Engineer: The target is N-acetylmuramoyl-L-alanine amidase from Sodalis: MSRAIHHIIIHCAATPNGRRLGRDGENAAQVIDRWHRARGFHRDAPANNNGLTSICYHWVIDADGQLLTGRGVEEVGAHVVGYNADSLGLCLVGTDQFTAAQWAVLRTQILTLHVRWPEATLHGHN
The starting design is a 64-residue minibinder: MSEVEELKEQLQKAIKKVKKGGFKDKEERQQFLVKIFLLLLYLPDDEDFTEELNKIFFAMMKSS

The two are predicted to dock like this:
């Protein structure tokens, strides 16, 4: 049985604007996974095989526009108290100045998600 | 003035409206912001609206 999705929530990583988080063989999702693991988060029932153990978001978009998977769409996220059960979380690397590449990738992702969940509402979260 | 320049001017006016306020409530403000954000997102990739997207998205994050 697939999850009902009513919200798509866009987050930032609270990192320096315009600087890639991924580096030296570790992509941005792996970095965030490590941070979330250190904070005590763990994926209960991973719905994909991306090697991540703890990431709370469903996708990460690095400063160069690299799109990376987090939790699978059938997994409940851990990104917004009270909304995790019926939402998808996307994290933009940066704080408040995102790149043209990030916006282009986000556009494509939102269009794709709205094909599957046309009634899902879009939100920004700090 | 070009179509792109007209859109950018209209978007700056919309951003000023958000800063000025005058919305009925926080929900009306958020619906306005989300509509503008989706319009900007759905524009062709070969037009540069990065500054406008950043401003609108910041406003969306500031007021949940």
């Amino acid at each position: 049985m697939s999850r009902a999705i009513h919200h798509i929530i866009i987050h930032c990583a609270a990192t320096p604007n315009g600087r890639r988080l991924g580096r030296d063989g570790e992509n941005a999702a792996q970095v965030i996974d490590r941070w979330h693991r250190a904070r005590g988060f763990h994926r209960d029932a991973p719905a994909n095989n991306n090697g991540l153990t703890s990431i709370c978001y469903h996708w990460v978009i690095d400063a160069d526009g690299q799109l990376l998977t987090g939790r699978g769409v059938e997994e409940v996220g851990a990104h917004v108290v009270g909304y995790n059960a019926d939402s998808l979380g996307l994290c933009l690397v940066g704080t408040d100045q995102f790149t043209a590449a990030q916006w282009a990738v986000l556009r494509t992702q939102i269009l794709t998600l709205h094909v599957r969940w046309p009634e899902a509402t879009l939100h920004g979260h700090n | 003035m070009s179509e792109v320049e007209e859109l950018k001017e209209q978007l700056q006016k919309a951003i000023k409206k958000v800063k000025k306020g005058g919305f009925k409530d926080k929900e009306e403000r958020q619906q306005f912001l989300v509509k503008i954000f989706l319009l900007l997102l759905y524009l062709p990739d070969d037009e540069d609206f990065t500054e406008e997207l950043n401003k609108i998205f910041f406003a969306m994050m500031k007021s949940s």

Analyst: Every structure and outcome here is a computational prediction, not a laboratory measurement.

Engineer: The first candidate is D45R. In a binder loop, D45 forms a salt bridge with target R107. Would the substitution strengthen the binder's grip?

Analyst: Yes, predicted binding strengthens, and this becomes the baseline. R45 sits near the like charge of target R107, so its own contacts don't explain the gain. Binder F37 and L41 now reach target L106 and W103, respectively, which may contribute.

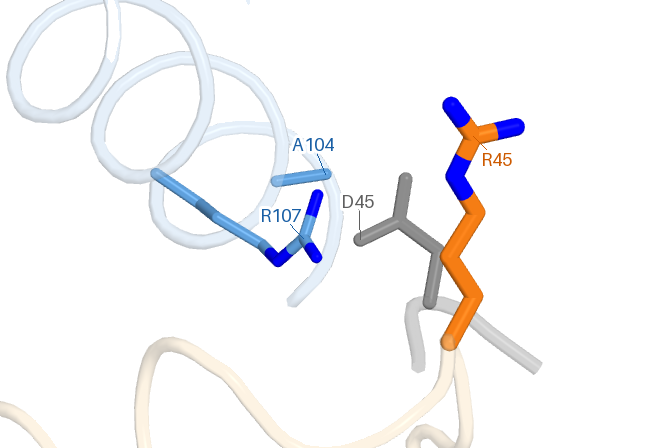
D45R beside target A104 and R107, with the old side chain gray, the new one orange and target residues blue. Dashes in these pictures mark polar contacts in a single prediction; the text follows the consensus of the predictions, so the two can differ.

Engineer: In E47L+F58L, the binder's loop residue E47 has no lasting target contact, while F58, on helix 3, rests against target D96. Would this candidate outcompete the baseline?

Analyst: Yes, the prediction is that it would, and both substitutions carry forward. L47 makes no consistent contact either, and L58 still meets target D96. The contacts offer no explanation, and neither substitution can take sole credit.

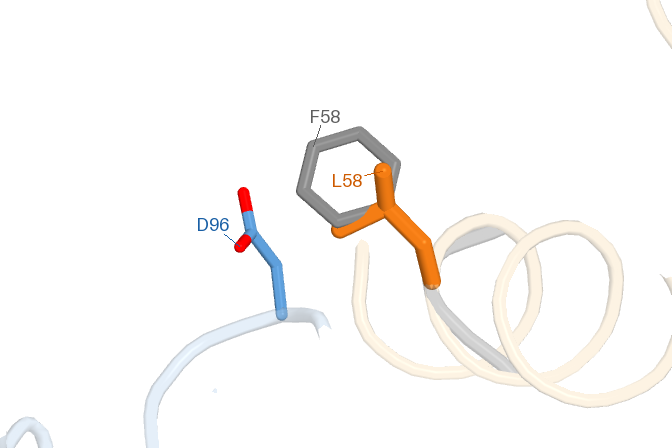
F58L with target D96.

Engineer: On binder helix 2, L38 lies against target L122. Does L38F leave affinity intact?

Analyst: No, predicted affinity drops sharply, so L38 stays. F38 still touches target L122, but binder F37, L41 and Y42 lose their respective contacts with target L106, W103 and R107. Although other contacts form, the bulkier ring probably unsettles the helix's fit.

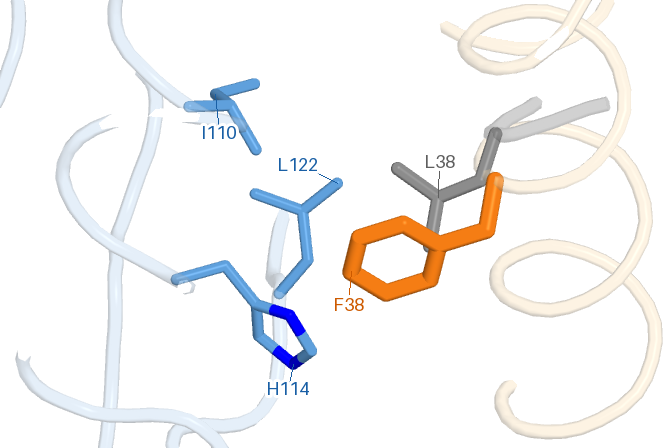
L38F among target I110, H114 and L122.

Engineer: Binder loop residue D48 has no regular partner on the target. Does D48E give better affinity than the baseline?

Analyst: No, computed affinity is far poorer, and D48 is retained. The binder cannot be placed reliably, so contacts can't explain why a slightly longer side chain with the same charge costs so much.

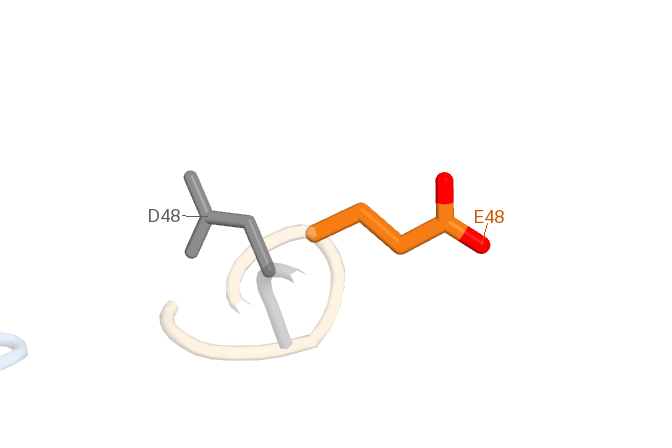
D48E, with no target residue near enough to draw.

Engineer: L43, in the binder's loop, only grazes target R107. How is binding affected by L43R?

Analyst: It isn't, really, in the prediction, so the baseline stands. R43 also just brushes R107. Binder T50 picks up target T99 and W103, while binder Y42 loses target R107. Such a marginal position can apparently accommodate a charge.

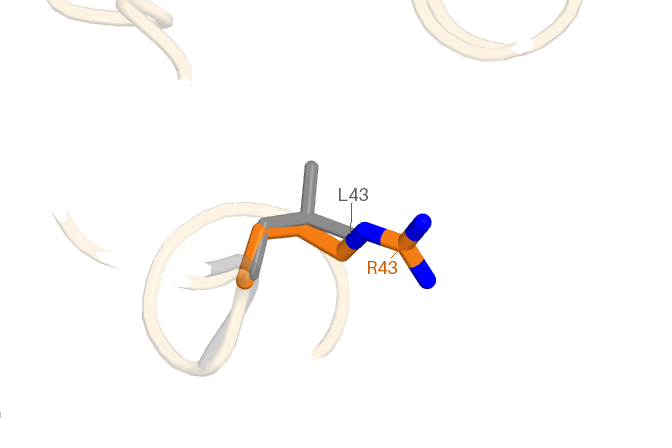
L43R, with no target residue within drawing range.

Engineer: F57, on binder helix 3, nestles among target I10, L92, F98 and W103. Would F57L tighten the grip?

Analyst: No, the modelled grip is much weaker, and F57 stays. Leucine keeps the other partners but misses target L92, and contacts along binder helix 2 rearrange. This hydrophobic pocket seems to need the reach and broad face of the aromatic ring.

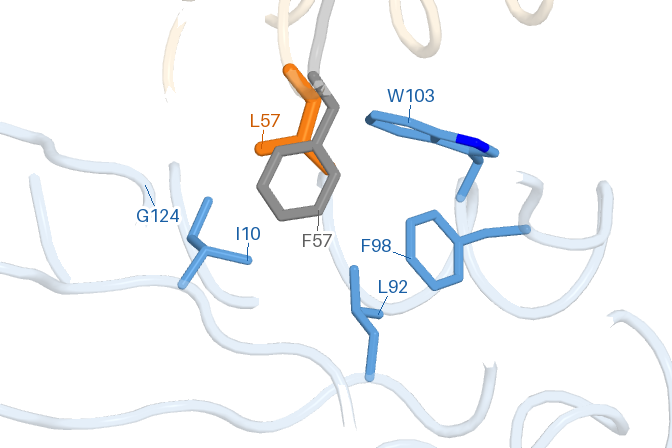
F57L among target I10, L92, F98, W103 and G124.

Engineer: Back in the binder's loop, R45 now lightly touches target A104. Would R45W outcompete the baseline?

Analyst: No, it would be expected to lose, so arginine remains. W45 lies against target A104 and R107, while binder N54 loses its packing against target F98. Extra contact at the loop may come at the expense of fit elsewhere.

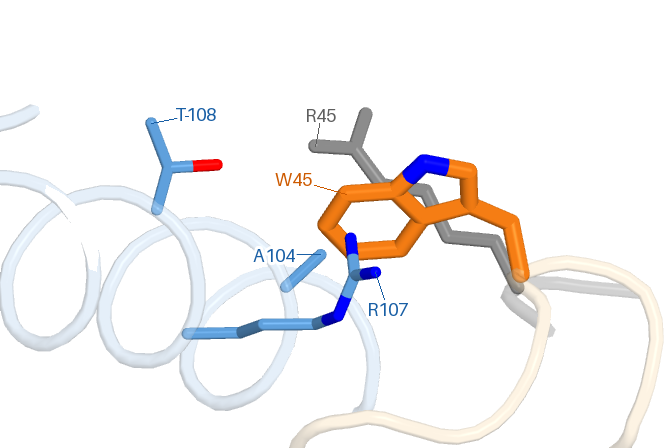
R45W near target A104, R107 and T108.

Engineer: N54, on binder helix 3, touches target Q97 and F98, and hydrogen-bonds to the F98 backbone and to W103. Does N54R preserve affinity?

Analyst: No, predicted affinity falls steeply, and N54 is kept. No dependable bound arrangement emerges. My inference is that the long, charged arginine cannot reproduce the hydrogen-bond geometry of the short amide.

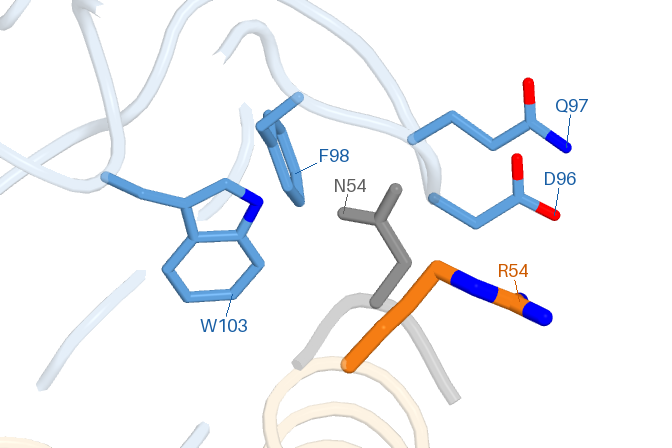
N54R with target D96, Q97, F98 and W103.

Engineer: Q30, on binder helix 2, makes no persistent target contact. Does Q30R improve on the baseline's affinity?

Analyst: Yes, computed affinity is better, and Q30R joins the baseline. R30 hydrogen-bonds to the backbone of target L122 and leans on H123. Arginine's length probably brings a hydrogen-bond donor within reach of this target strand.

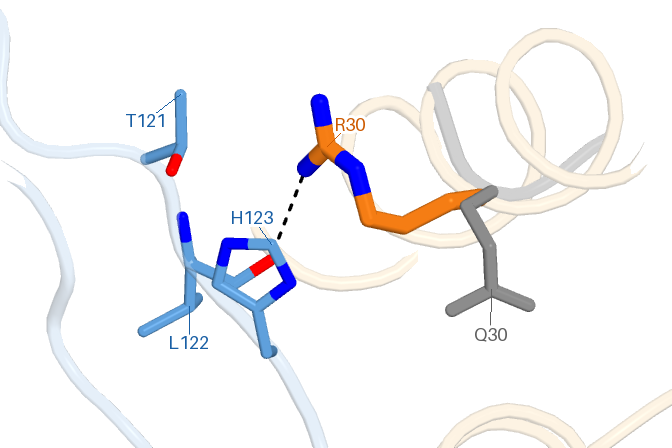
Q30R alongside target T121, L122 and H123.

Engineer: A turn along that helix, binder V34 contacts target L122. How does V34G affect binding?

Analyst: Negatively, by prediction, so V34 stays. Glycine hardly reaches L122, and despite new contacts further along the helix, binder R30 loses its hold on target L122 and H123. Glycine's flexibility may loosen the segment that positions R30.

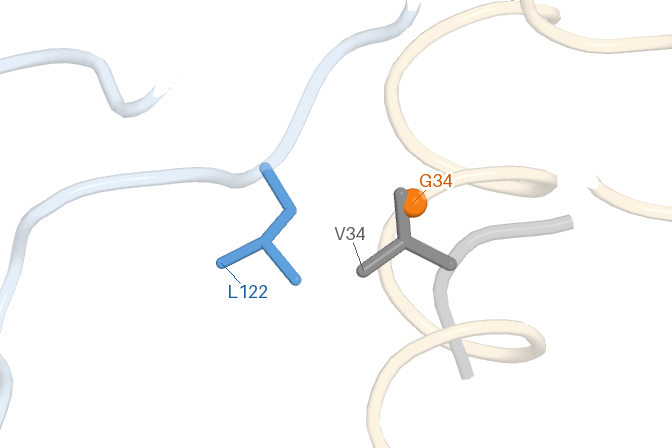
V34G next to target L122.

Engineer: Y42, on binder helix 2, rests on target R107 and L111. Would Y42N strengthen the grip?

Analyst: No, modelled binding stays roughly where it was, and the baseline keeps tyrosine. N42 hydrogen-bonds to target R107, which may offset the lost ring packing and the loss of binder L41's backbone hydrogen bond to the same arginine.

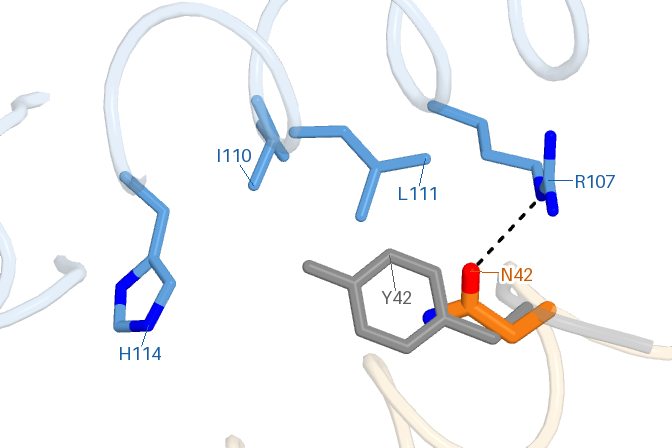
Y42N among target R107, I110, L111 and H114.

Engineer: Binder N54 still touches target Q97 and hydrogen-bonds to F98 and W103. Would N54L outcompete the baseline?

Analyst: No, it is predicted to lose by a wide margin and is dropped. Its placement is too uncertain to read contacts from. Leucine is close to asparagine in size, but its side chain cannot hydrogen-bond. Together with N54R, that suggests this site needs both compactness and polarity.

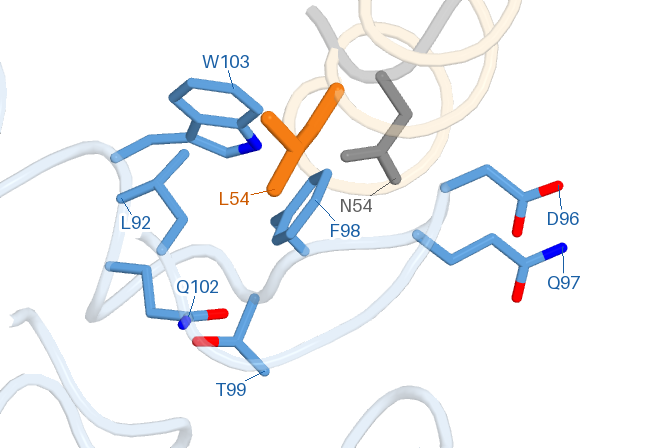
N54L overlaid on the earlier design's pose, with target L92, D96, Q97, F98, T99, Q102 and W103.

Engineer: Returning to binder V34, which lies against target L122, does V34A leave affinity intact?

Analyst: Yes, predicted affinity is intact, though the baseline doesn't change. Alanine only skims L122, while binder M60 gains contact there and R30 keeps its hydrogen bond. Since alanine favors helices and glycine doesn't, helix stability may matter more here than bulk.

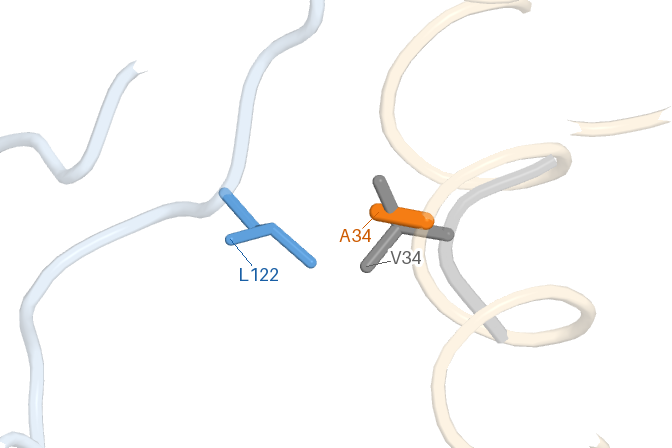
V34A next to target L122.

Engineer: Y42I replaces the binder ring that meets target R107 and L111. Does it give better affinity?

Analyst: No, expected affinity is poorer, so Y42 remains. I42 makes only glancing contact with target R107. It seems to supply neither tyrosine's broad packing nor asparagine's compensating hydrogen bond.

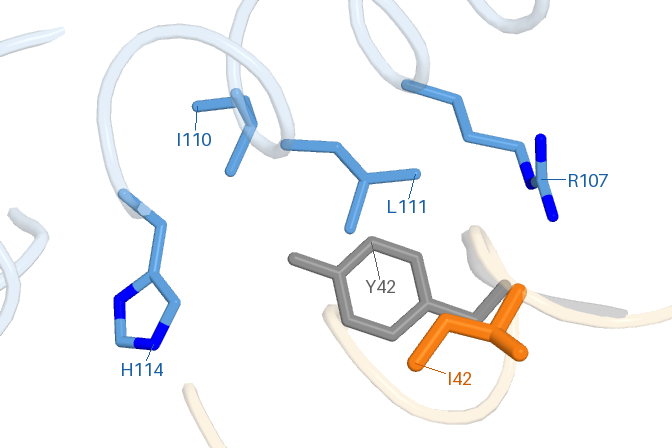
Y42I among target R107, I110, L111 and H114.

Engineer: L53, on binder helix 3, presses against target W103. What does L53A do to binding?

Analyst: It greatly weakens predicted binding, and leucine is retained. A53 still touches W103, but binder L41 loses that tryptophan, and binder Y42 and N54 lose packing against target R107 and F98, respectively. Leucine's bulk probably supports the surrounding interface.

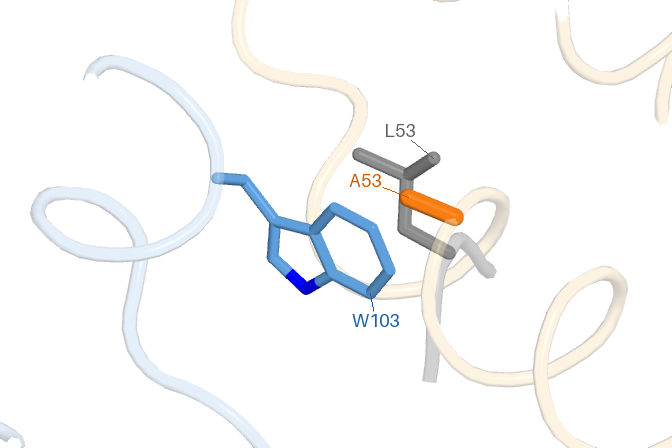
L53A against target W103.

Engineer: F37, on binder helix 2, spans target W103, L106 and L122. Would F37M give a firmer grip?

Analyst: No, the computed grip weakens, so F37 stays. Methionine keeps only W103 of those partners. Binder M60 and S64 gain contacts around target G124, but these apparently don't replace a ring that bridges the target's helix and strand.

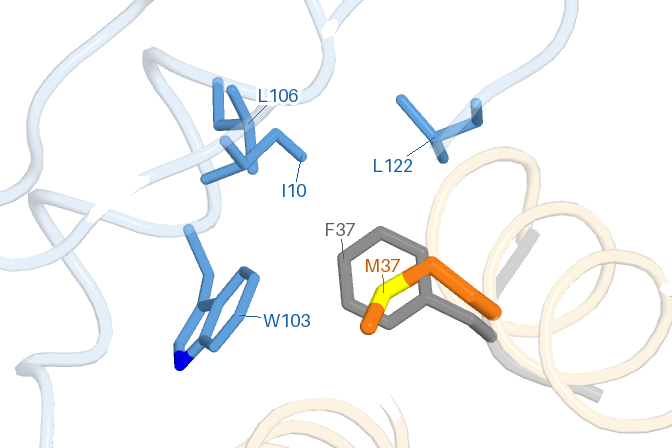
F37M among target I10, W103, L106 and L122.

Engineer: F37M+L53Q alters that same bridging ring and the binder leucine beside target W103. Would the pair outcompete the baseline?

Analyst: No, it is expected to lose heavily and isn't adopted. There is no trustworthy bound structure to inspect. F37M alone costs less, which suggests that a polar glutamine in the hydrophobic cluster around target W103 adds to the damage.

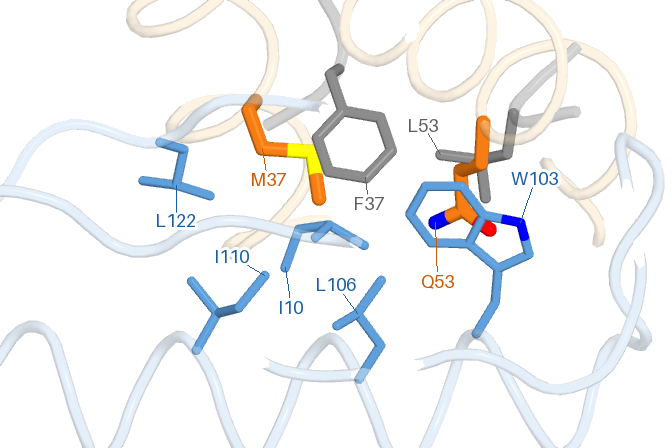
F37M+L53Q with target I10, W103, L106, I110 and L122.

Engineer: In F37M+Y42Q, binder F37 starts out on target W103, L106 and L122, and binder Y42 on target R107 and L111. Does affinity hold up?

Analyst: No, predicted affinity drops a long way, and the baseline stands. M37 retains only target W103, Q42 finds no stable partner, and binder L38 and L41 lose target L122 and W103, respectively. The loss exceeds that of F37M alone, perhaps because glutamine, in this pairing, misses the hydrogen bond that asparagine makes.

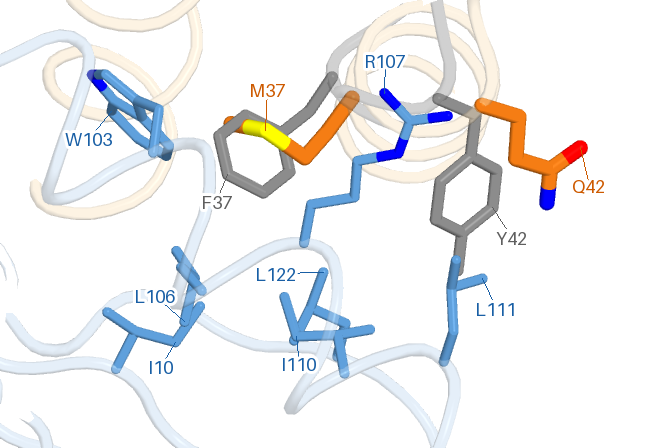
F37M+Y42Q with target I10, W103, L106, R107, I110, L111 and L122.

Engineer: Which design is best overall?

Analyst: The one carrying Q30R+D45R+E47L+F58L, which has a confidently modelled interface and is predicted to bind far better than the start: MSEVEELKEQLQKAIKKVKKGGFKDKEERRQFLVKIFLLLLYLPRDLDFTEELNKIFLAMMKSS

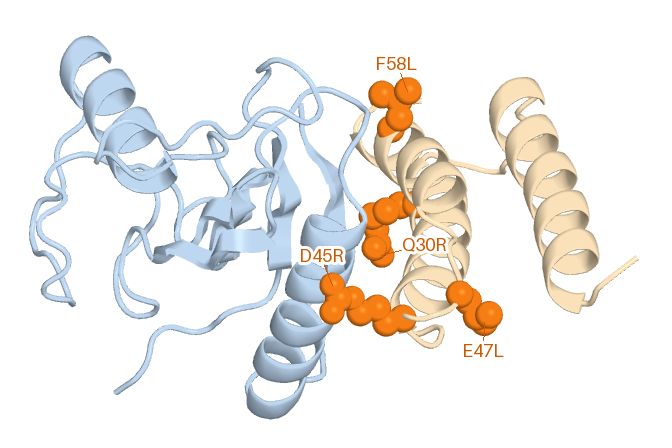
The whole final complex, with the target pale blue, the binder pale orange and side chains that differ from the start as orange spheres.

Engineer: What does this target want from a binder?

Analyst: The predictions favor a hydrophobic core around target W103 and L122. On the binder, that means phenylalanine at 37 and 57, and leucine at 38 and 53. They also favor two polar anchors to the target backbone: binder N54 to target F98, and binder R30 to target L122.

Around that core, binder position 34 accepts valine or alanine, and 42 accepts tyrosine or asparagine, both of which engage target R107. Arginine is preferred to aspartate or tryptophan at 45. The leucine pair at 47 and 58 is favored, as is aspartate over glutamate at 48, for reasons the contacts leave open.

The predictions argue against shrinking the binder's core side chains, enlarging 38, replacing the amide at 54, or putting glycine at 34 or isoleucine at 42.